The surface covered here on acidic phospholipase A2 VP7, from Daboia palaestinae, is largely hydrophobic, formed by helices and loops rich in leucine and aromatic side chains. The binder is a nanobody of 121 residues. All structures and reported effects on binding come from computation rather than experiment.

Target sequence: HLTQFGDMINKKTGTFGLLSYVYYGCYCGLGGKGKPQDATDRCCFVHDCCYGTVNGCDPKLSTYSYSFQNGDIVCGDDDPCLRAVCECDRVAAICFGENMNTYDTKYMLHSLFDCMEESEKC

Starting nanobody: EVQLVESGGGLVQPGGSLRLSCAASGSISSDSVLAWYRQAPGKGRELVAGITVFGQKTYADSVKGRFTISRDNAKNTLYLQMNSLRPEDTAVYYCAFRRFDWRLLAILHYWGQGTLVTVSS

The predicted pose of the binder on its target:
């Protein structure tokens, strides 16, 4: 579920939540087209691609099982779809944390007009 | 459904000032991004100024120090104060807002129809 993803983001960044990543660049919450604008936007591009490989549950609405162990995120589902969604979210949260140093609020005002380059393929 | 109506455009001499207003017909939530864009004749639409979901104000380099974006939540209105206007500021100015809808888990996009600003002697 996206609220669980928000919790992972907060854990890995220390200060940010889901809203820091729903209006960012061309792929973070925006319609998913164009060229990723920076490292954080590329995290979102990969996450969008990851969700696209998932079948059998709703990546945004399905509730999965996870825990924090020694500062790491551990996905705990037996269901393959729920585990896959959890892993997509885990990888993205780690990616966001690793790229906080280049996070730039100018990309929070991105519009579809700024994402008109040829879309990068997964 | 939200409708956006811009007003306050017109003809002004270089160095003059105008204040644009954008009235929303529906509720604007705190989870929204608000912005002014402009489109000059023969050009693409460009960001002028915006307010992030966290209330941070951002300006295009070409307008920094001259334009001020603000909002009045009680009136559901976004403003753009434009000072020290130059001929290159001539454009149709568009109000825009984006809202993350927690029920749809999607971003909804809303645009006004635009208001013309002409800066000439």
């Amino acid at each position: 579920h996206l609220t669980q993803f928000g919790d992972m983001i907060n854990k890995k960044t220390g200060t940010f939540g889901l809203l820091s990543y729903v209006y960012y660049g061309c792929y973070c919450g925006l319609g998913g087209k164009g060229k990723p604008q920076d490292a954080t936007d590329r995290c979102c591009f990969v996450h969008d691609c990851c969700y696209g490989t998932v079948n059998g549950c709703d990546p945004k609405l399905s509730t999965y099982s996870y825990s924090f162990q020694n500062g790491d995120i551990v996905c705990g589902d037996d269901d393959p779809c729920l585990r896959a969604v959890c892993e997509c979210d885990r990888v993205a949260a780690i990616c966001f944390g690793e790229n906080m140093n280049t996070y730039d609020t100018k990309y929070m005002l991105h519009s579809l007009f700024d994402c008109m380059e040829e879309s990068e393929k997964c | 459904e939200v409708q956006l109506v811009e007003s306050g455009g017109g003809l002004v001499q270089p160095g003059g000032s105008l204040r644009l207003s954008c009235a929303a017909s529906g509720s604007i939530s705190s989870d929204s991004v608000l912005a002014w864009y402009r489109q000059a004749p023969g050009k693409g639409r460009e960001l002028v100024a915006g307010i992030t979901v966290f209330g941070q104000k951002t300006y295009a380099d070409s307008v920094k120090g001259r334009f001020t974006i603000s909002r009045d939540n009680a009136k559901n209105t976004l403003y753009l104060q434009m000072n020290s206007l130059r001929p290159e500021d001539t454009a149709v100015y568009y109000c825009a807002f984006r809202r993350f809808d927690w029920r749809l888990l999607a971003i909804l996009h809303y645009w006004g129809q635009g208001t013309l600003v002409t800066v000439s002697s």

Both chains are numbered sequentially, without an antibody numbering scheme. Mutations always belong to the nanobody, and the residues it touches belong to the target. Each mutant is compared with the parent sequence, the best design up to that point.

## Mutant 1: CDR1 and CDR2

In Leu34→Phe + Gly50→Gln + Thr52→Arg, the first two original residues graze target Leu109, while Thr52 rests against Met108 and Leu109. The predicted effect on binding is strongly unfavorable. No reliable pose emerges, but three larger side chains, one charged, plausibly crowd this nonpolar patch.

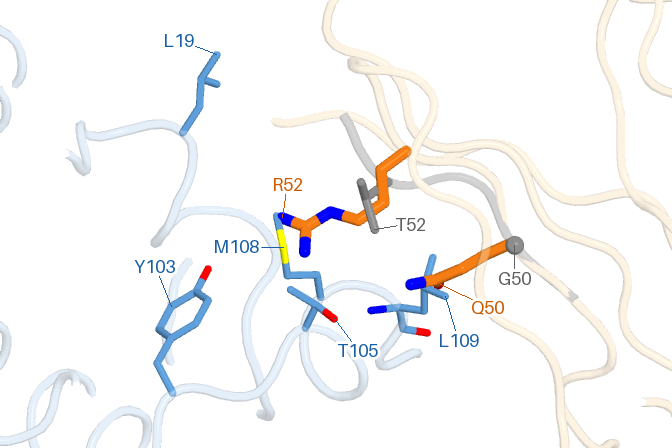
Thr52→Arg and Gly50→Gln, overlaid on the parent's pose near target Met108 and Leu109, with old side chains gray, new ones orange and target residues blue. Dashes in these pictures mark polar contacts in a single prediction; the description keeps to bonds found in a majority of the models.

## Mutant 2: All three loops

Asp31→Ile + Gly50→Phe + Thr58→Glu + Arg99→Met replaces a backbone hydrogen bond partner of target Tyr23 (Asp31), a marginal neighbor of that ring (Arg99) and two neighbors of Leu109. Predicted affinity is severely compromised. The complex cannot be modelled with confidence, though a ring replacing glycine and a charge beside leucine are both possible liabilities.

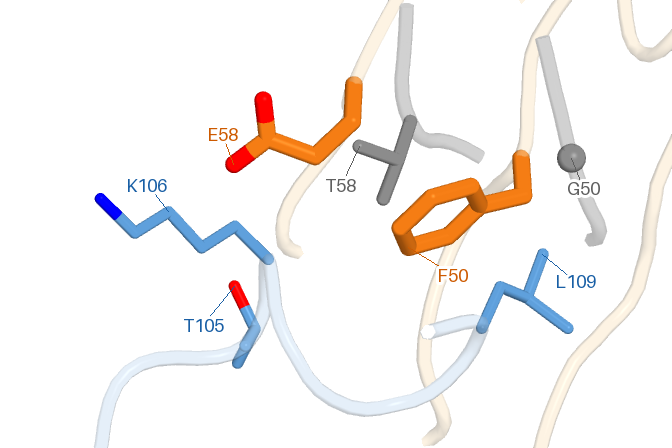
Gly50→Phe and Thr58→Glu beside target Thr105, Lys106 and Leu109.

## Mutant 3: A CDR3 leucine

Ser32→Gly + Gln56→Glu + Leu105→Gly + His109→Asp alters one substantial contact, that of binder Leu105 with target Leu2, Lys60 and Leu61. The other three residues only brush the target. The modelled grip loosens. Glu56 hydrogen-bonds to target Thr105, but Gly105 offers just a backbone hydrogen bond to Lys60, probably poor compensation for lost hydrophobic packing.

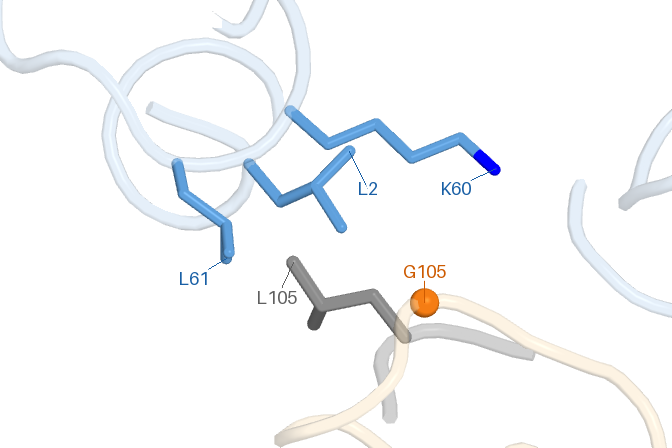
Leu105→Gly beside target Leu2, Lys60 and Leu61.

## Mutant 4: The CDR3 arginines

Arg98→Lys + Arg99→Pro + Leu105→Gly removes the same leucine and both arginines, of which Arg98 hydrogen-bonds to the backbone of target Leu109 and His110. With these mutations, we expect much looser binding. The pose is uncertain. Lysine keeps the charge but lacks the flat guanidinium group that can bridge backbone carbonyls, and proline may also distort the loop.

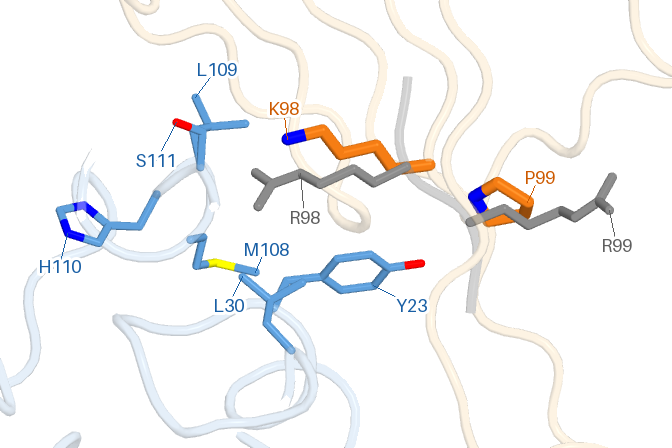
Arg98→Lys and Arg99→Pro near target Tyr23, Leu109 and His110.

## Mutant 5: A CDR2 ring

Leu34→Phe + Gly50→Ser + Phe54→Trp + Arg99→Lys changes three peripheral residues along with Phe54, which lies against target Leu19, Ser20 and Met108. The computed call on binding is strongly unfavorable. No dependable structure explains it, although this is the third large loss involving Gly50, where even a small side chain may be unwelcome.

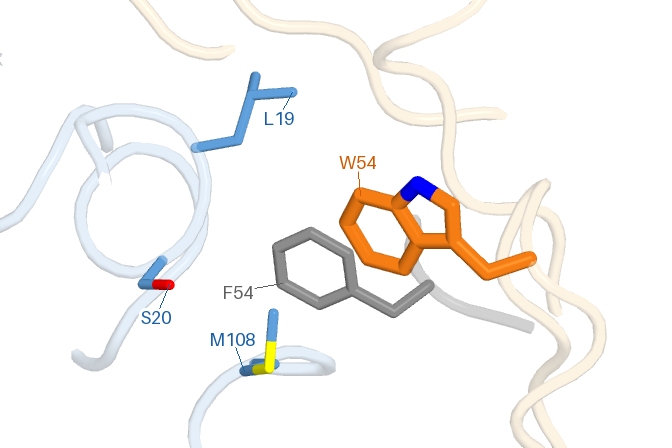
Phe54→Trp, overlaid on the parent's pose, with target Leu19, Ser20 and Met108.

## Mutant 6: Position 58 and CDR3

In Thr58→Asp + Arg98→Trp + Phe100→Leu + Ile107→Val, the first two original residues engage target Leu109. Phe100 covers Val22 and Tyr23, and Ile107 meets Tyr23 and Gly29. Affinity is predicted to be badly compromised. The binder finds no convincing placement, perhaps because backbone recognition and packing around the tyrosine are disturbed together.

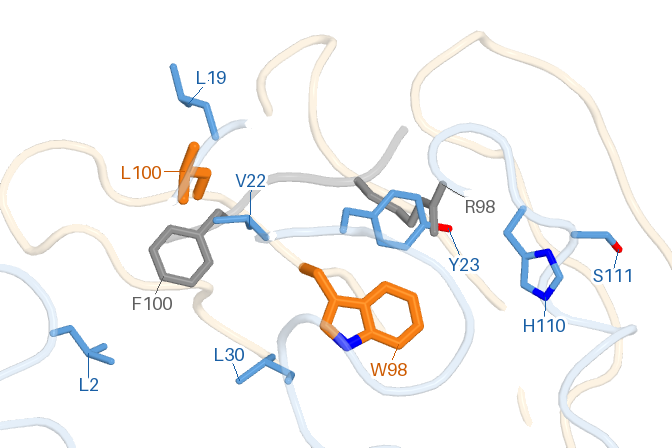
Phe100→Leu and Arg98→Trp near target Val22, Tyr23 and His110.

## Mutant 7: The periphery

Ser32→Ile + Ile51→Trp + Arg99→Leu affects residues that merely skim the target, Ile51 at Leu109 and the others at Tyr23. The predicted grip slackens. With no trustworthy pose, contacts cannot explain the loss, but these residues may help shape the nanobody's own loops.

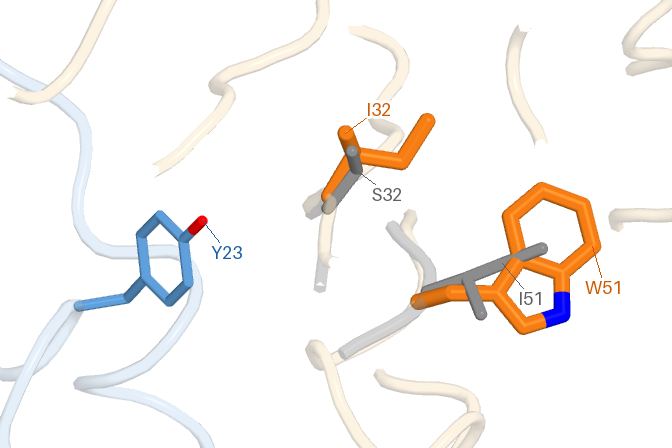
Ile51→Trp and Ser32→Ile, shown with target Tyr23.

## Mutant 8: Along CDR2

Thr52→Ile + Gln56→Glu + Leu104→Arg replaces the threonine on target Met108 and Leu109, a glutamine grazing Thr105 and Met108, and a leucine without a lasting contact. Here we expect roughly steady binding. Ile52 extends its packing to target Thr105, and Glu56 hydrogen-bonds to the same residue. Binder Phe54, however, leaves Leu19 and Met108, so gains and losses may cancel. The parent is retained.

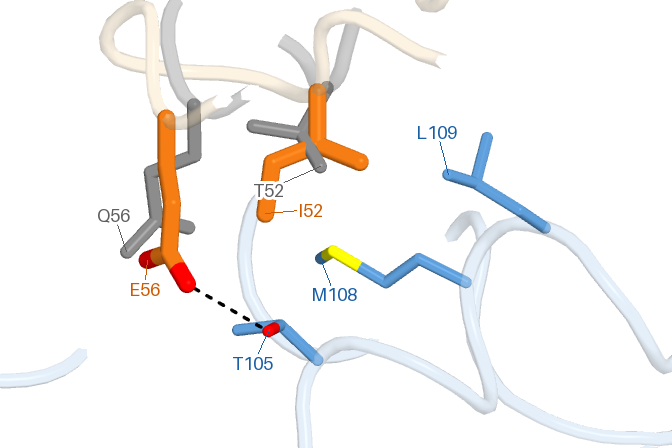
Thr52→Ile and Gln56→Glu beside target Thr105, Met108 and Leu109.

## Mutant 9: Positions 33, 54 and 99

Val33→Leu + Phe54→Trp + Arg99→Gly changes two neighbors of target Tyr23 and the ring lying on Leu19, Ser20 and Met108. The predicted effect on binding is unfavorable. Leu33 adds contacts with Met108 and Leu109, and Trp54 spreads to Phe16, Tyr103 and Thr105. Yet binder Thr52 loses Leu109, and Arg98 loses its hydrogen bond to His110. Added bulk may displace better interactions, or Gly99 may make CDR3 too flexible.

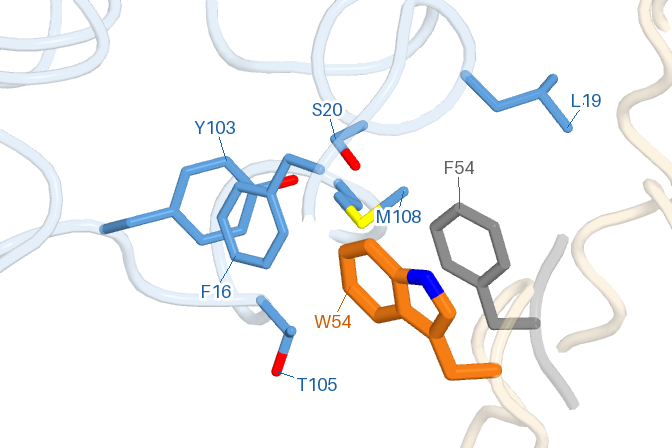
Phe54→Trp among target Phe16, Ser20, Tyr103, Thr105 and Met108.

## Mutant 10: CDR2 and CDR3

Ile51→Phe + Thr52→His + Arg98→Glu + Phe100→Tyr alters three residues around target Leu109 and the ring covering Val22 and Tyr23. Computed affinity is heavily compromised. No pose is well supported. Charge reversal at 98 is a likely contributor, since a carboxylate cannot donate hydrogen bonds to backbone carbonyls.

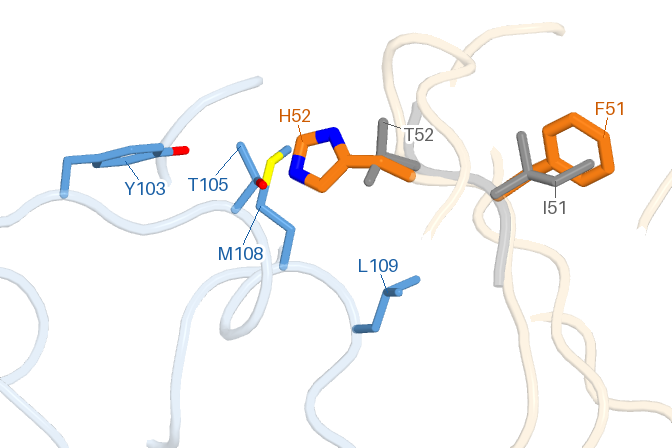
Thr52→His and Ile51→Phe, overlaid on the parent's pose, near target Thr105, Met108 and Leu109.

## Mutant 11: The CDR2 threonines

Thr52→Ile + Thr58→Leu + Ala106→Glu replaces two threonines that touch target Leu109 and an alanine with no persistent contact. The modelled grip tightens, and all three mutations enter the parent sequence.

Ile52 and Leu58 both keep Leu109 and reach target Thr105, while Glu106 makes no steady contact. Binder Gln56 gains a hydrogen bond to Thr105 and Phe100 reaches Leu18, although Phe54 gives up Ser20 and Met108. Nonpolar side chains probably cover the helix better than threonines do. Ile52 also appears in the neutral mutant 8, so the credit belongs to the combination.

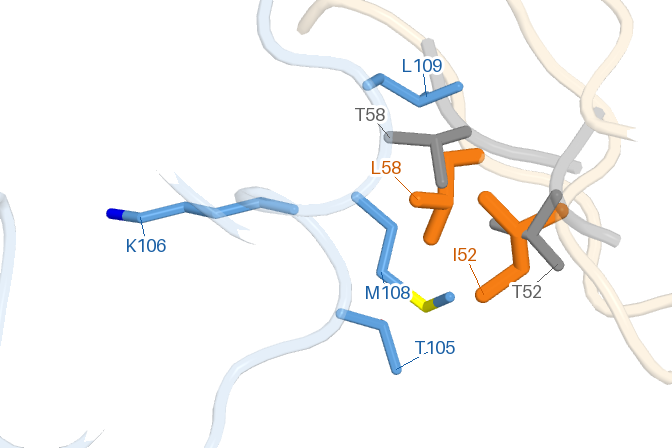
Thr52→Ile and Thr58→Leu against target Thr105, Met108 and Leu109.

## Mutant 12: Positions 31, 52 and 99

Asp31→Arg + Ile52→Val + Arg99→Lys shortens the isoleucine spanning target Thr105, Met108 and Leu109. Asp31 touches Leu19 and bonds to Tyr23, which Arg99 grazes. The expected result is looser binding. Arg31 preserves the aspartate's contacts, but Val52 no longer reaches Thr105, and the CDR3 rings lose packing around target Leu18 and Leu19. Thinner hydrophobic coverage is a plausible cause.

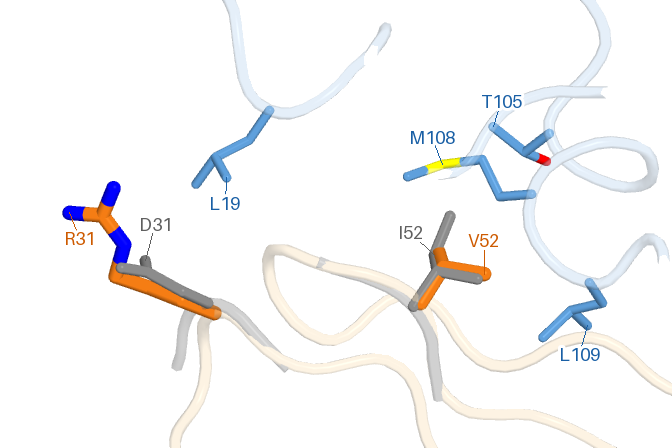
Ile52→Val and Asp31→Arg with target Leu19, Thr105, Met108 and Leu109.

## Mutant 13: Across the interface

Leu58→His + Arg98→Asn + Trp102→Met + Ile107→Tyr changes four established contacts. Leu58 covers target Thr105 and Leu109, Arg98 now bonds to the backbone of Met108 and His110, Trp102 covers Leu18 and Leu19, and Ile107 lies among Val22, Tyr23, Gly29 and Leu30. The predicted call on binding is strongly unfavorable. Without a credible pose the causes are inseparable, though asparagine is probably too short to substitute for arginine.

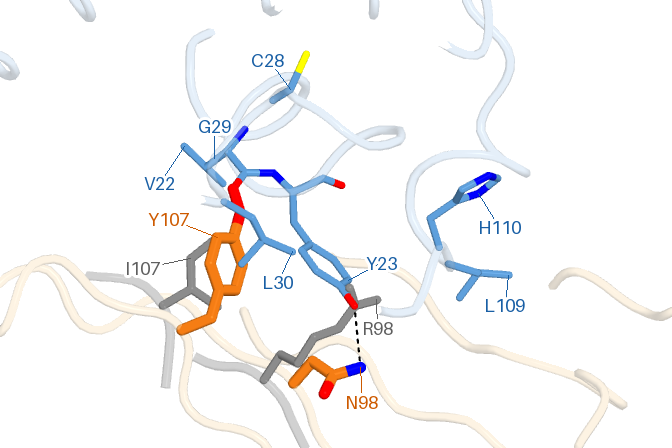
Ile107→Tyr and Arg98→Asn near target Tyr23, Gly29, Leu30 and His110.

## Mutant 14: CDR1 and CDR3

Asp31→Ile + Val33→Pro + Leu105→Gly + Ile107→Val alters three neighbors of target Tyr23 and the leucine on Leu2, Lys60 and Leu61. Modelled affinity is compromised. Val107 gains a backbone hydrogen bond with Gly29, but Ile31 loses the bond to Tyr23, and Gly105 scarcely reaches the target. As in mutant 3, stripping the side chain from binder position 105 probably leaves a hydrophobic patch uncovered.

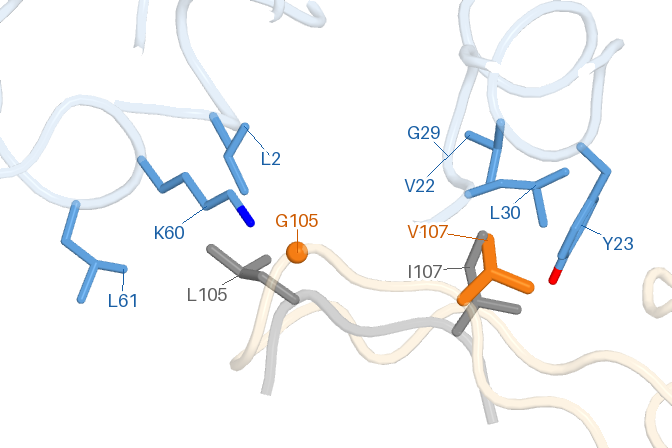
Ile107→Val and Leu105→Gly with target Leu2, Tyr23, Gly29 and Leu61.

## Mutant 15: Positions 33, 50 and 58

Val33→Gln + Gly50→Ser + Leu58→Ile replaces the valine on target Tyr23, the glycine near Leu109 and the leucine spanning Thr105 and Leu109. The grip is predicted to loosen sharply. Gln33 trades Tyr23 for a hydrogen bond to the Met108 backbone, Ile58 loses Thr105, and framework Tyr37 loses its bond to Leu109. Ser50 still only grazes the target, but any side chain here may disturb the surrounding fit.

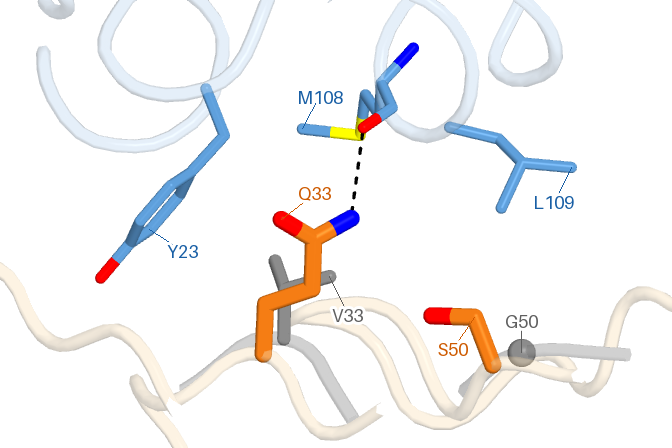
Val33→Gln and Gly50→Ser near target Tyr23, Met108 and Leu109.

## Mutant 16: CDR2 and position 105

In Val53→Pro + Gln56→Glu + Lys57→Ile + Leu105→Phe, Val53 touches target Tyr23 and Met108, Gln56 bonds to Thr105, and Lys57 has no stable partner. Binder Leu105 covers Leu2, Lys60 and Leu61. With this set we expect tighter binding, and all four mutations join the parent sequence.

Pro53 and Glu56 keep their predecessors' contacts, and Ile57 stays clear of the target. Phe105 exchanges Lys60 for His1 while holding both leucines, and binder Phe100 gains packing against Tyr23. The broader ring may suit this patch and proline may stiffen CDR2, but neither effect is isolated.

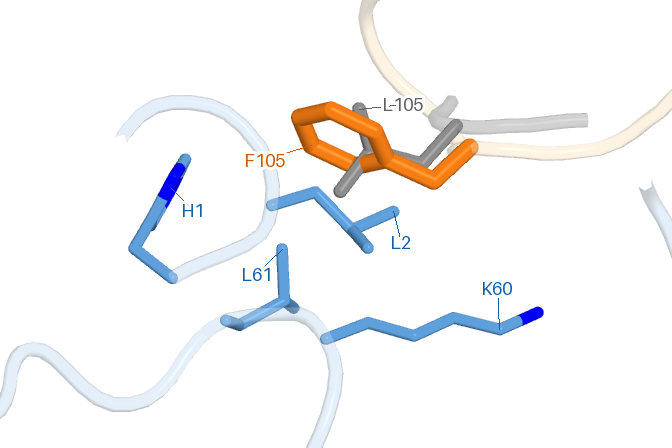
Leu105→Phe beside target His1, Leu2, Lys60 and Leu61.

## Mutant 17: Around the tyrosine

Asp31→Arg + Val33→Ala + Arg98→Ser changes three residues contacting target Tyr23, with Arg98 also bonded to the Met108 backbone. The computed verdict on binding is strongly unfavorable. No secure pose results. Alanine and serine probably leave the tyrosine poorly supported, and serine is unlikely to reach the target's backbone.

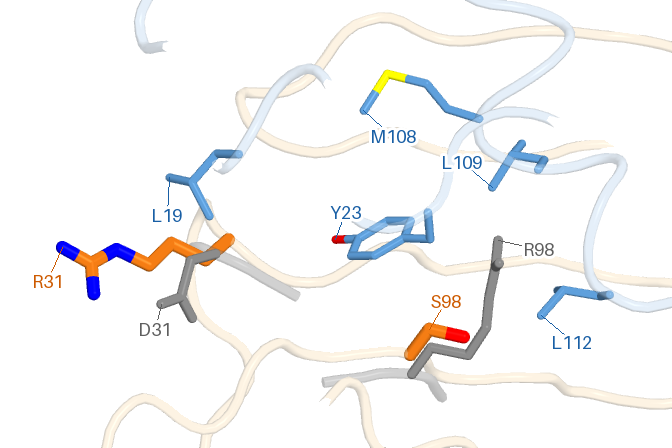
Arg98→Ser and Asp31→Arg near target Leu19, Tyr23 and Met108.

## What the target asks of a binder

The best design is mutant 16, combining Thr52→Ile + Val53→Pro + Gln56→Glu + Lys57→Ile + Thr58→Leu + Leu105→Phe + Ala106→Glu. It is predicted to bind far better than the starting nanobody, with moderate confidence in the modelled interface.

Final sequence: EVQLVESGGGLVQPGGSLRLSCAASGSISSDSVLAWYRQAPGKGRELVAGIIPFGEILYADSVKGRFTISRDNAKNTLYLQMNSLRPEDTAVYYCAFRRFDWRLFEILHYWGQGTLVTVSS

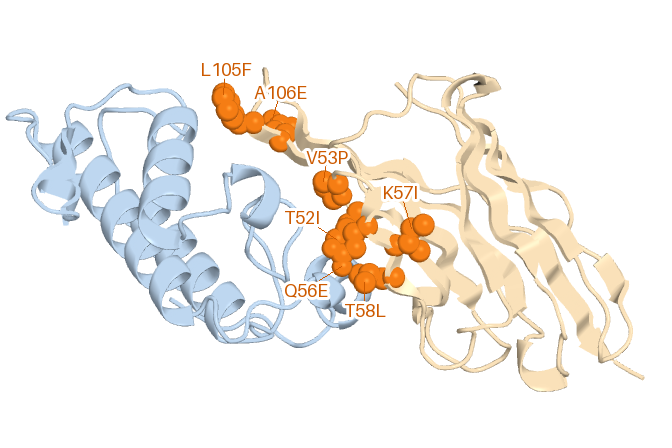
The final complex, with the target pale blue, the binder pale orange and side chains that differ from the start as orange spheres.

The predictions favor hydrophobic coverage secured by a few hydrogen bonds. Target Thr105, Met108 and Leu109 suit nonpolar Ile52 and Leu58, with glutamine or glutamate at 56 bonding to the threonine. Target Leu18, Leu19, Val22 and Tyr23 are covered by the binder's aromatic Phe54, Phe100 and Trp102 and its compact Val33, Pro53 and Ile107. Target Leu2 and Leu61 favor a large hydrophobic residue at binder position 105. Binder Arg98 and Tyr37 bond to the target's backbone, while framework Arg45 and Trp111 lie against target Phe113.

The predictions argue against replacing Arg98 or Gly50, placing glycine at 105, or putting charge or histidine at 52 or 58. Every mutant altering binder Asp31, Val33 or Arg99 also fares worse. Because mutations always come in groups, these are recurring associations rather than isolated effects.